# Nanobody design against a bacterial DUF1436 family protein

Target, a bacterial DUF1436 family protein: MYNDKDLVQLYFRKDRDILIIGSRTWDGPYKTCGFPTIVPYTTSNEILGKLIVDHFSRVDSFTSKDENANFFKELKGMSSWRKFAQAVGLICVWKTHHEYEMIYNVRNSDNSFSPDGKHCSHLSICSSEELIGAKAKELMGLQQEDTKSM

Starting nanobody, numbered sequentially along the chain: DVQLVESGGGLVQAGGSLRVSCAASGRTSSIYAMGWFRQAPGKEREFVAAINWSDDSTYYADSVKGRFTISRDSAKNTVYLQMNSLKPEDTAVYYCAAARYIIIDLADDDEYYKYWGQGTQVTVSS

Predicted starting complex, target first:
């Protein structure tokens, strides 16, 4: 029972931006591929959803030459994975023939990410781009807001 | 591994026009955004204009809208800034900037540009 899943990763910094990048696997772990798209954190749900879908559309065209493990280094001041991982949250968006599965991830002490085990969303593959974006943003909102203005 | 060289700066009278150019070389196939910033003496560097290579969408600072036009020549990896109706306040060093990822609605933030030219002086006399 082997169903291929496609992966798009959403690295986000609240009150700043969302970095969107596709991933692919050939015979091992998923690898980030190509170049990211970066939008404001406040981008509309419809635009975010469209960009997620667009990144999924690129995945089948990637070869191993498209691997881009250092995608984050194109951001100013992001000289290492540790610096990047400590600055961002992560939503993993998985796609099958039937659904999108969006998983909220937490950063581990070694700066890897793993599912938090509590928070995910499942959407029909027929979902609108606005709904896809809305659910991704809903999960991003789970990250704690320690500073607030009344 | 991307080098940017500006050209076309100079002295011009108020009300006049000038075109500056920026040529990219090196690993240019993955450039997705280019723009212009400027810095006048004693001031912070400020955004002028940017163009997104994916769809040729353009962005302008309010102070230059209607007077400046950014364009590109995709065959030559070159971006241009046509500056019309120039004012003494436009006097600055103009810097070309580039990024190797798609930037949407953040084009005015210099944090997203990794590659920079050395600048070209534009002086507008009164």

All structures and outcomes below were computed, and none was measured.

Round 1. Leu106Trp+Lys114Tyr changed two CDR3 residues. Leu106 had rested on target Ile38, Val39 and Pro40, and Lys114 had formed a salt bridge with target Glu74. Against the starting design, the variant lost heavily on predicted affinity. It had no reliable pose. Crowding by tryptophan or loss of the charge pair could have been responsible.

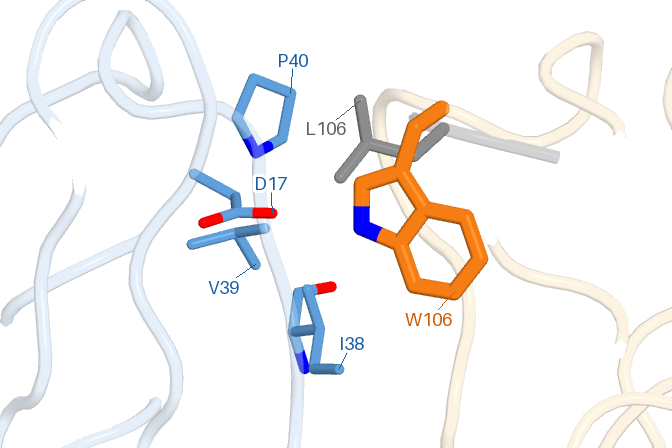
Leu106Trp overlaid on the earlier pose near target Ile38, Val39 and Pro40, with the old side chain gray, the new one orange and target residues blue. Here and below, any dashes link polar atoms that lie close in one sampled model; some don't hold up in repeat predictions, and the text doesn't count them.

Round 2. Tyr112Trp replaced a CDR3 tyrosine that hydrogen-bonded to target Asp17 and lay against Asp17, Ile38 and Leu75. Predicted affinity fell sharply relative to the starting design. The binder could not be placed with confidence. Tryptophan is larger and lacks the hydroxyl, so it probably could not reproduce the tyrosine's fit.

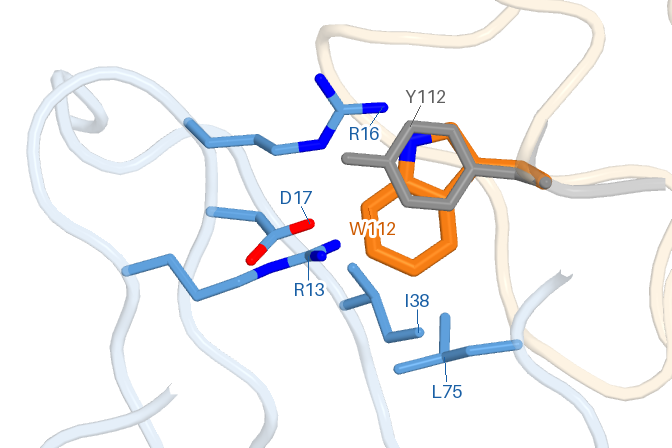
Tyr112Trp overlaid on the earlier pose near target Asp17, Ile38 and Leu75.

Round 3. Tyr101Leu changed a CDR3 residue touching target Pro36, Ile38, Glu74 and Leu75. The variant was predicted to bind far better and became the working design. Leucine kept Pro36 and Glu74, while binder Ile103 gained a contact with target Ile38. A smaller, flexible hydrophobic side chain may have let the loop settle more comfortably against the target.

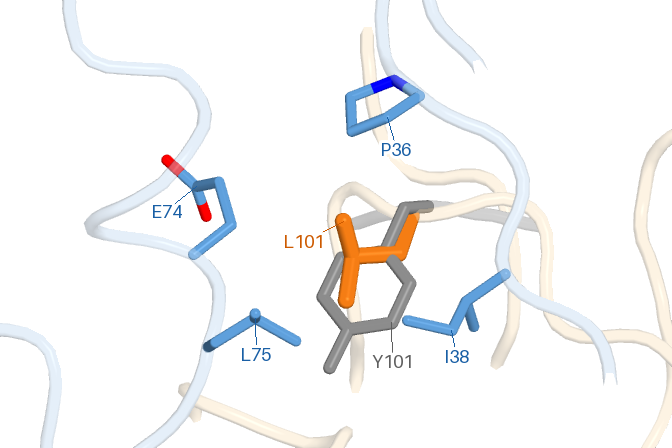
Tyr101Leu beside target Pro36, Ile38, Glu74 and Leu75.

Round 4. Tyr32Gln altered a CDR1 residue that leaned on target Phe35. Against the working design, the variant won on predicted affinity, and the change was kept. Glutamine touched the same phenylalanine, so the contacts did not explain the gain, although an aromatic partner seemed unnecessary there.

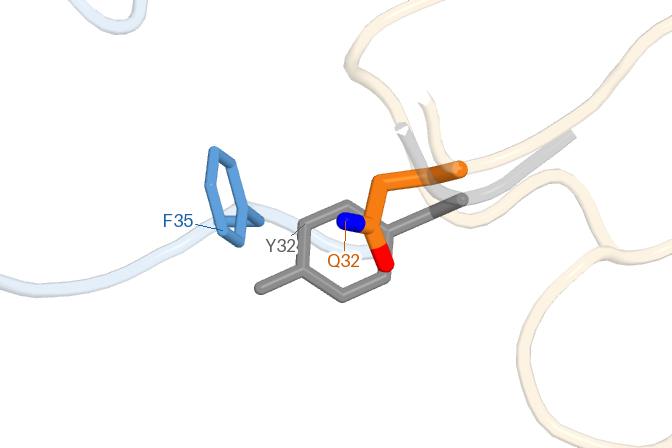
Tyr32Gln beside target Phe35.

Round 5. Ser30Thr added a methyl group to another CDR1 residue touching target Phe35. Predicted affinity stayed about level, and the working design retained serine. Threonine kept the Phe35 contact, and binder Glu111 picked up target Lys76 without evident benefit. Either small hydroxyl side chain appeared to suit position 30.

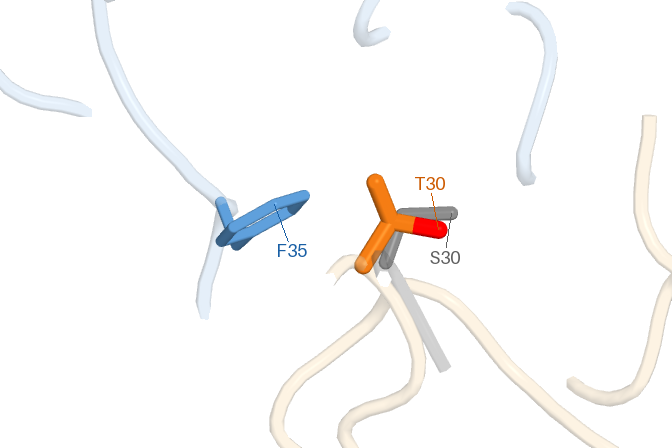
Ser30Thr beside target Phe35.

Round 6. Leu101Met replaced the leucine, which in the working design now touched target Ile38 as well as Pro36 and Glu74. The variant was predicted to bind about equally well, and leucine stayed. Methionine held those contacts and also reached target Leu75. Since tyrosine had reached it too, a non-aromatic hydrophobic shape probably mattered more than that extra contact.

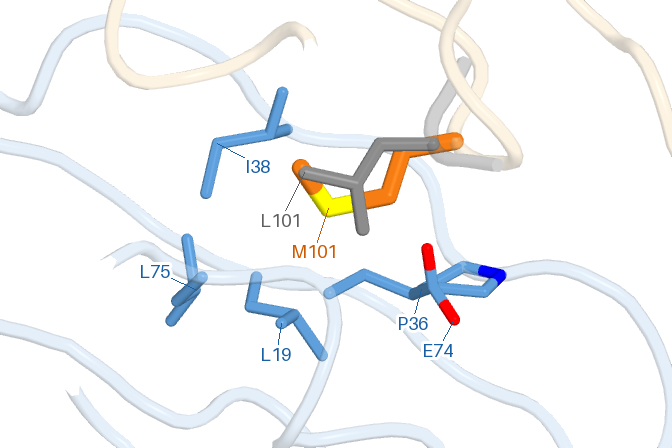
Leu101Met beside target Pro36, Ile38, Glu74 and Leu75.

Round 7. Tyr112Gln substituted an amide for the phenol that hydrogen-bonded to target Asp17 and covered Ile38 and Leu75. Against the working design, the variant lost by a wide margin on predicted affinity. No dependable complex emerged. Glutamine can donate a hydrogen bond, but presumably lacked the reach and flat hydrophobic surface needed here.

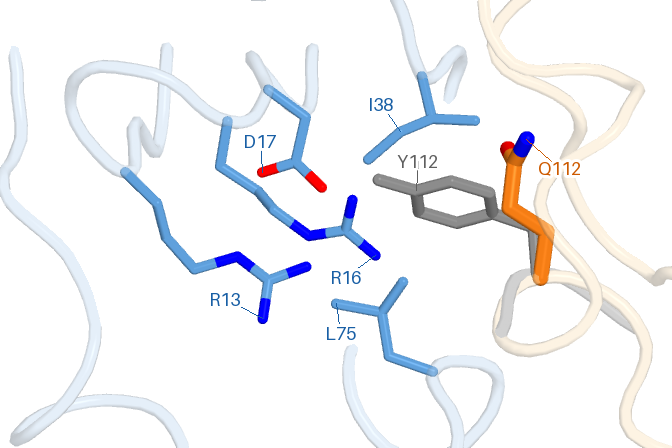
Tyr112Gln overlaid on the earlier pose near target Asp17, Ile38 and Leu75.

Round 8. Ser30Gly+Tyr112Phe+Tyr115His spanned CDR1 and CDR3. Ser30 had touched target Phe35, Tyr112 had engaged target Asp17, Ile38 and Leu75, and Tyr115 only grazed target Glu74. Predicted affinity dropped steeply from that of the working design. The pose was uncertain. Phenylalanine cannot hydrogen-bond to Asp17, which made it a suspect, but the other changes could have contributed.

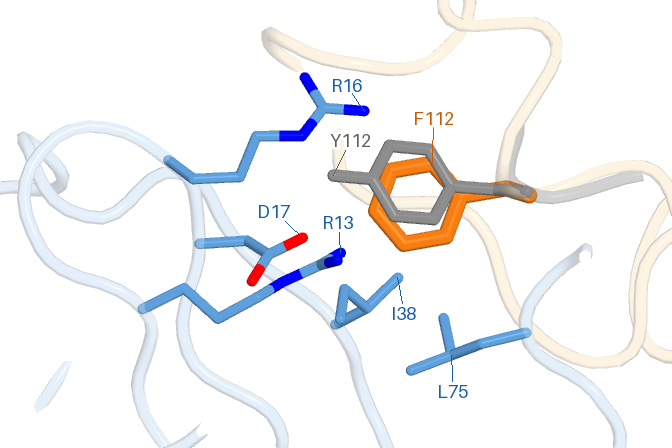
Tyr112Phe overlaid on the earlier pose near target Asp17, Ile38 and Leu75.

Round 9. Ile104Leu+Asp109Gly+Tyr112Gln lay entirely in CDR3. Ile104 had made a backbone hydrogen bond with target Ile38 and touched Val39 and Leu51. Asp109 had no steady contact, and Tyr112 still held its site by target Asp17. The variant was expected to bind far worse than the working design. It lacked a trustworthy pose. Tyr112Gln alone had done the same, so little could be learned about its companions.

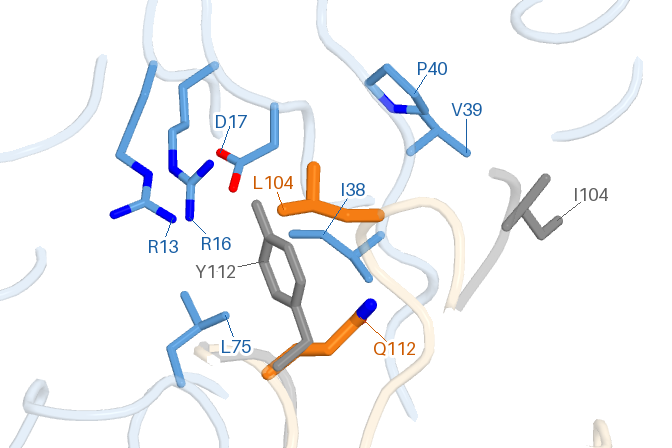
Ile104Leu+Tyr112Gln overlaid on the earlier pose near target Asp17, Ile38, Val39 and Leu75.

Round 10. Tyr112Gly removed the side chain spanning target Asp17, Ile38 and Leu75. Against the working design, the variant lost badly on predicted affinity. Again no pose was convincing. Larger, more polar and absent side chains had now fared alike, suggesting that the site needed tyrosine's particular combination of ring and hydroxyl.

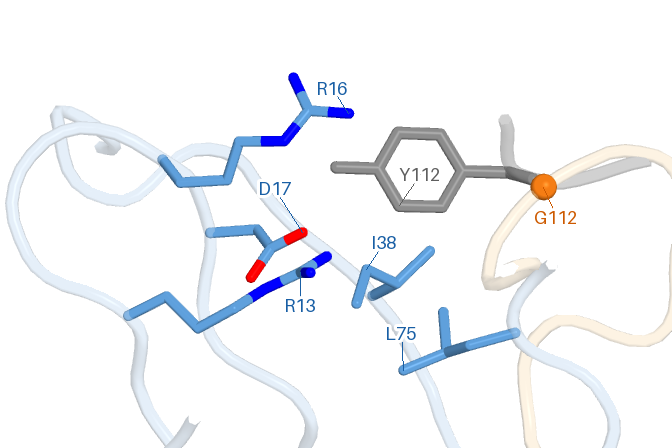
Tyr112Gly overlaid on the earlier pose near target Asp17, Ile38 and Leu75.

Round 11. Trp53Ser+Lys114Arg paired a CDR2 position lacking steady target contact with the CDR3 lysine, which by then touched target Glu74 and hydrogen-bonded to the backbone of target Lys73. Predicted affinity rose, and the variant became the working design. Arg114 formed a salt bridge with Glu74, while Ser53 stayed clear of the target. Binder Glu111 gained target Lys76, and Tyr112 stopped packing against Asp17 but kept its hydrogen bond. Arginine's broad charged group may have paired better with the glutamate, though neither change was tested alone.

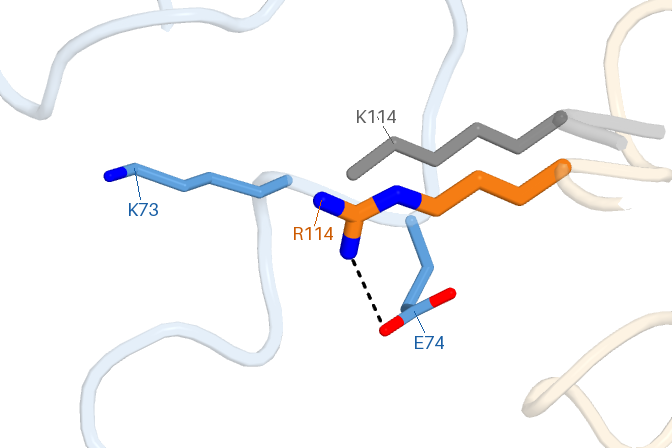
Lys114Arg beside target Lys73 and Glu74.

Round 12. Gln32Phe+Tyr112Phe+Arg114Gln affected the contact with target Phe35, the hydrogen bond to target Asp17 and the salt bridge with target Glu74, respectively. The variant was predicted to bind much more weakly than the working design. Its placement was unreliable. Removing two polar anchors together was a plausible cause, but the individual effects could not be separated.

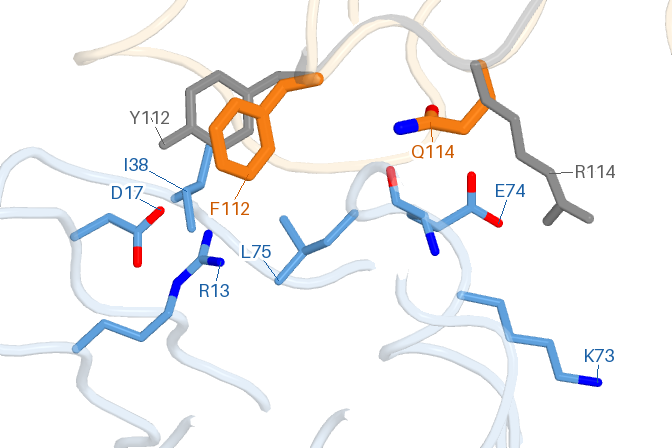
Tyr112Phe+Arg114Gln overlaid on the earlier pose near target Asp17, Ile38, Glu74 and Leu75.

Round 13. Leu101Ile+Ile102Met+Arg114Lys made three conservative CDR3 changes. Leu101 had touched target Pro36, Ile38 and Glu74. Ile102 had rested on target Thr37 and made backbone hydrogen bonds with Pro36 and Ile38, and Arg114 had paired with Glu74. Against the working design, the variant lost heavily on predicted affinity. No firm pose was found. Lysine had been accommodated at 114 before, so suspicion fell more on the altered branching at 101 and 102, which might have disturbed the backbone pairing.

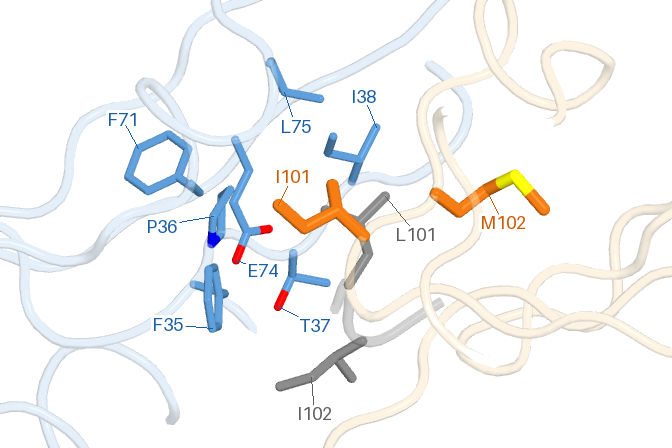
Leu101Ile+Ile102Met near target Pro36, Thr37, Ile38 and Glu74.

Round 14. Ile103Leu+Arg114Leu changed a CDR3 residue touching target Ile38 and the arginine paired with target Glu74. Predicted affinity decreased greatly relative to the working design. The binder adopted a different pose, with Leu103 on target Ile38 and Leu75 and Leu114 making no steady contact. Losing the salt bridge may have allowed the shift, although the change at 103 could also have played a part.

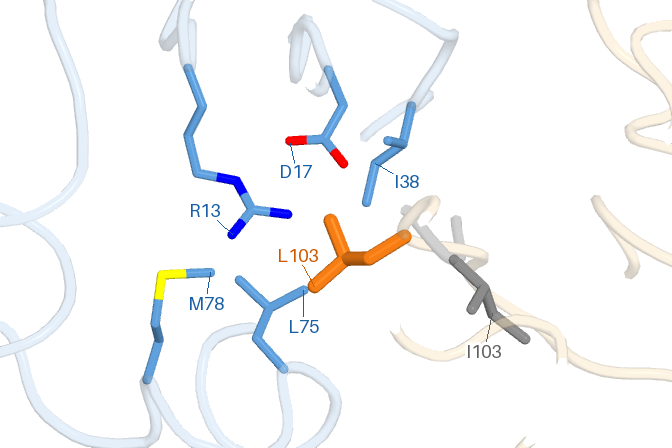
Ile103Leu near target Ile38 and Leu75, with the old binder overlaid on the new pose.

Round 15. Ser30Thr was tried on the updated working design, where serine still touched target Phe35. The variant was predicted to bind about as well and was not adopted. Threonine preserved that contact, and its methyl group again seemed to add nothing.

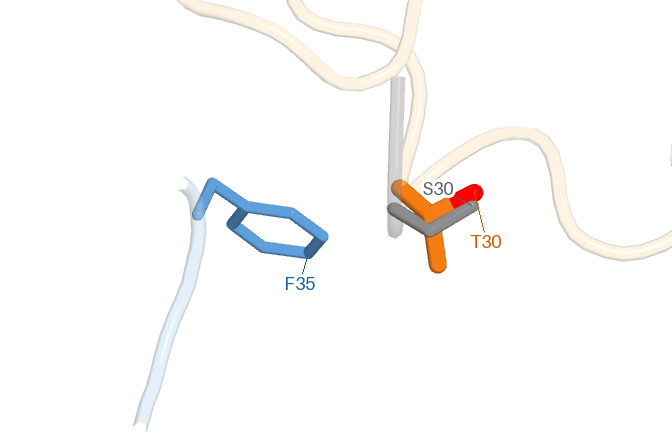
Ser30Thr beside target Phe35.

Round 16. Met34Thr+Asn52Lys+Ala99Ser changed one residue in each of CDR1, CDR2 and CDR3, none in steady contact with the target. Against the working design, the variant won on predicted affinity and was kept. The new residues made no steady contacts either, but binder Ile102 gained target Phe35, Tyr112 packed against Asp17 again, and Arg114 gained Lys73. The effect was probably indirect, perhaps through loop positioning, and could not be assigned to one change.

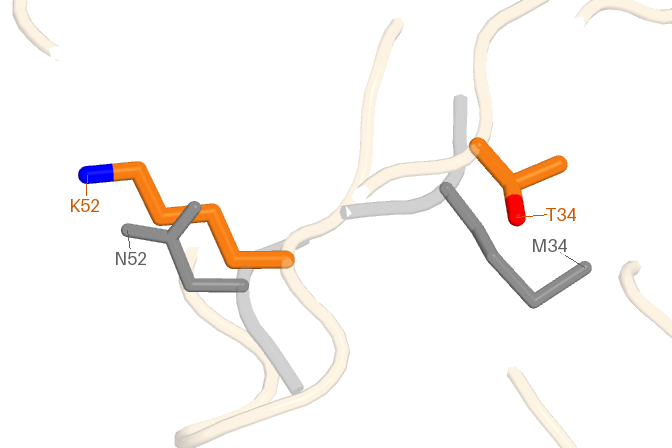
Met34Thr+Asn52Lys, with no target residue close enough to be drawn.

The best design overall came from round 16 and carried Tyr32Gln+Met34Thr+Asn52Lys+Trp53Ser+Ala99Ser+Tyr101Leu+Lys114Arg. Its interface was modelled with confidence, and it was predicted to bind far better than the starting nanobody.

Final sequence: DVQLVESGGGLVQAGGSLRVSCAASGRTSSIQATGWFRQAPGKEREFVAAIKSSDDSTYYADSVKGRFTISRDSAKNTVYLQMNSLKPEDTAVYYCAASRLIIIDLADDDEYYRYWGQGTQVTVSS

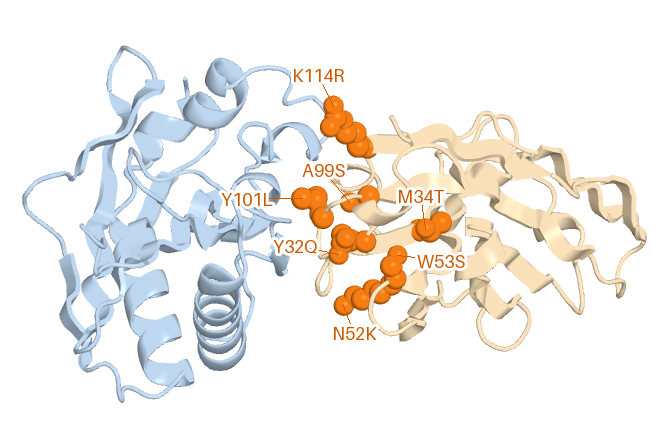
The final complex, with the target pale blue, the binder pale orange and side chains that differ from the start as orange spheres.

The predictions favored an interface carried by CDR3, with the backbone of binder Ile102 and Ile104 hydrogen-bonded to target Pro36 and Ile38. Aliphatic side chains at binder positions 101 to 104 and 106 covered the target stretch from Phe35 to Pro40. Leucine or methionine suited position 101 better than tyrosine. Tyr112 was the clearest requirement, offering a hydroxyl to target Asp17 and a ring to Ile38 and Leu75.

Around this core, the favored design placed binder Arg100 and Arg114 against target Glu74, and binder Glu111 against target Arg13 and Arg16, although Glu111 also sat near the like charge of Asp17. Beside target Phe35, serine or threonine served at binder position 30, and glutamine was preferred to tyrosine at 32.

The predictions argued most strongly against replacing Tyr112. Variants that removed the positive charge at 114, put tryptophan at 106 or reshaped the side chains at 102 to 104 also fared poorly, but always alongside other changes, so those cautions were less certain.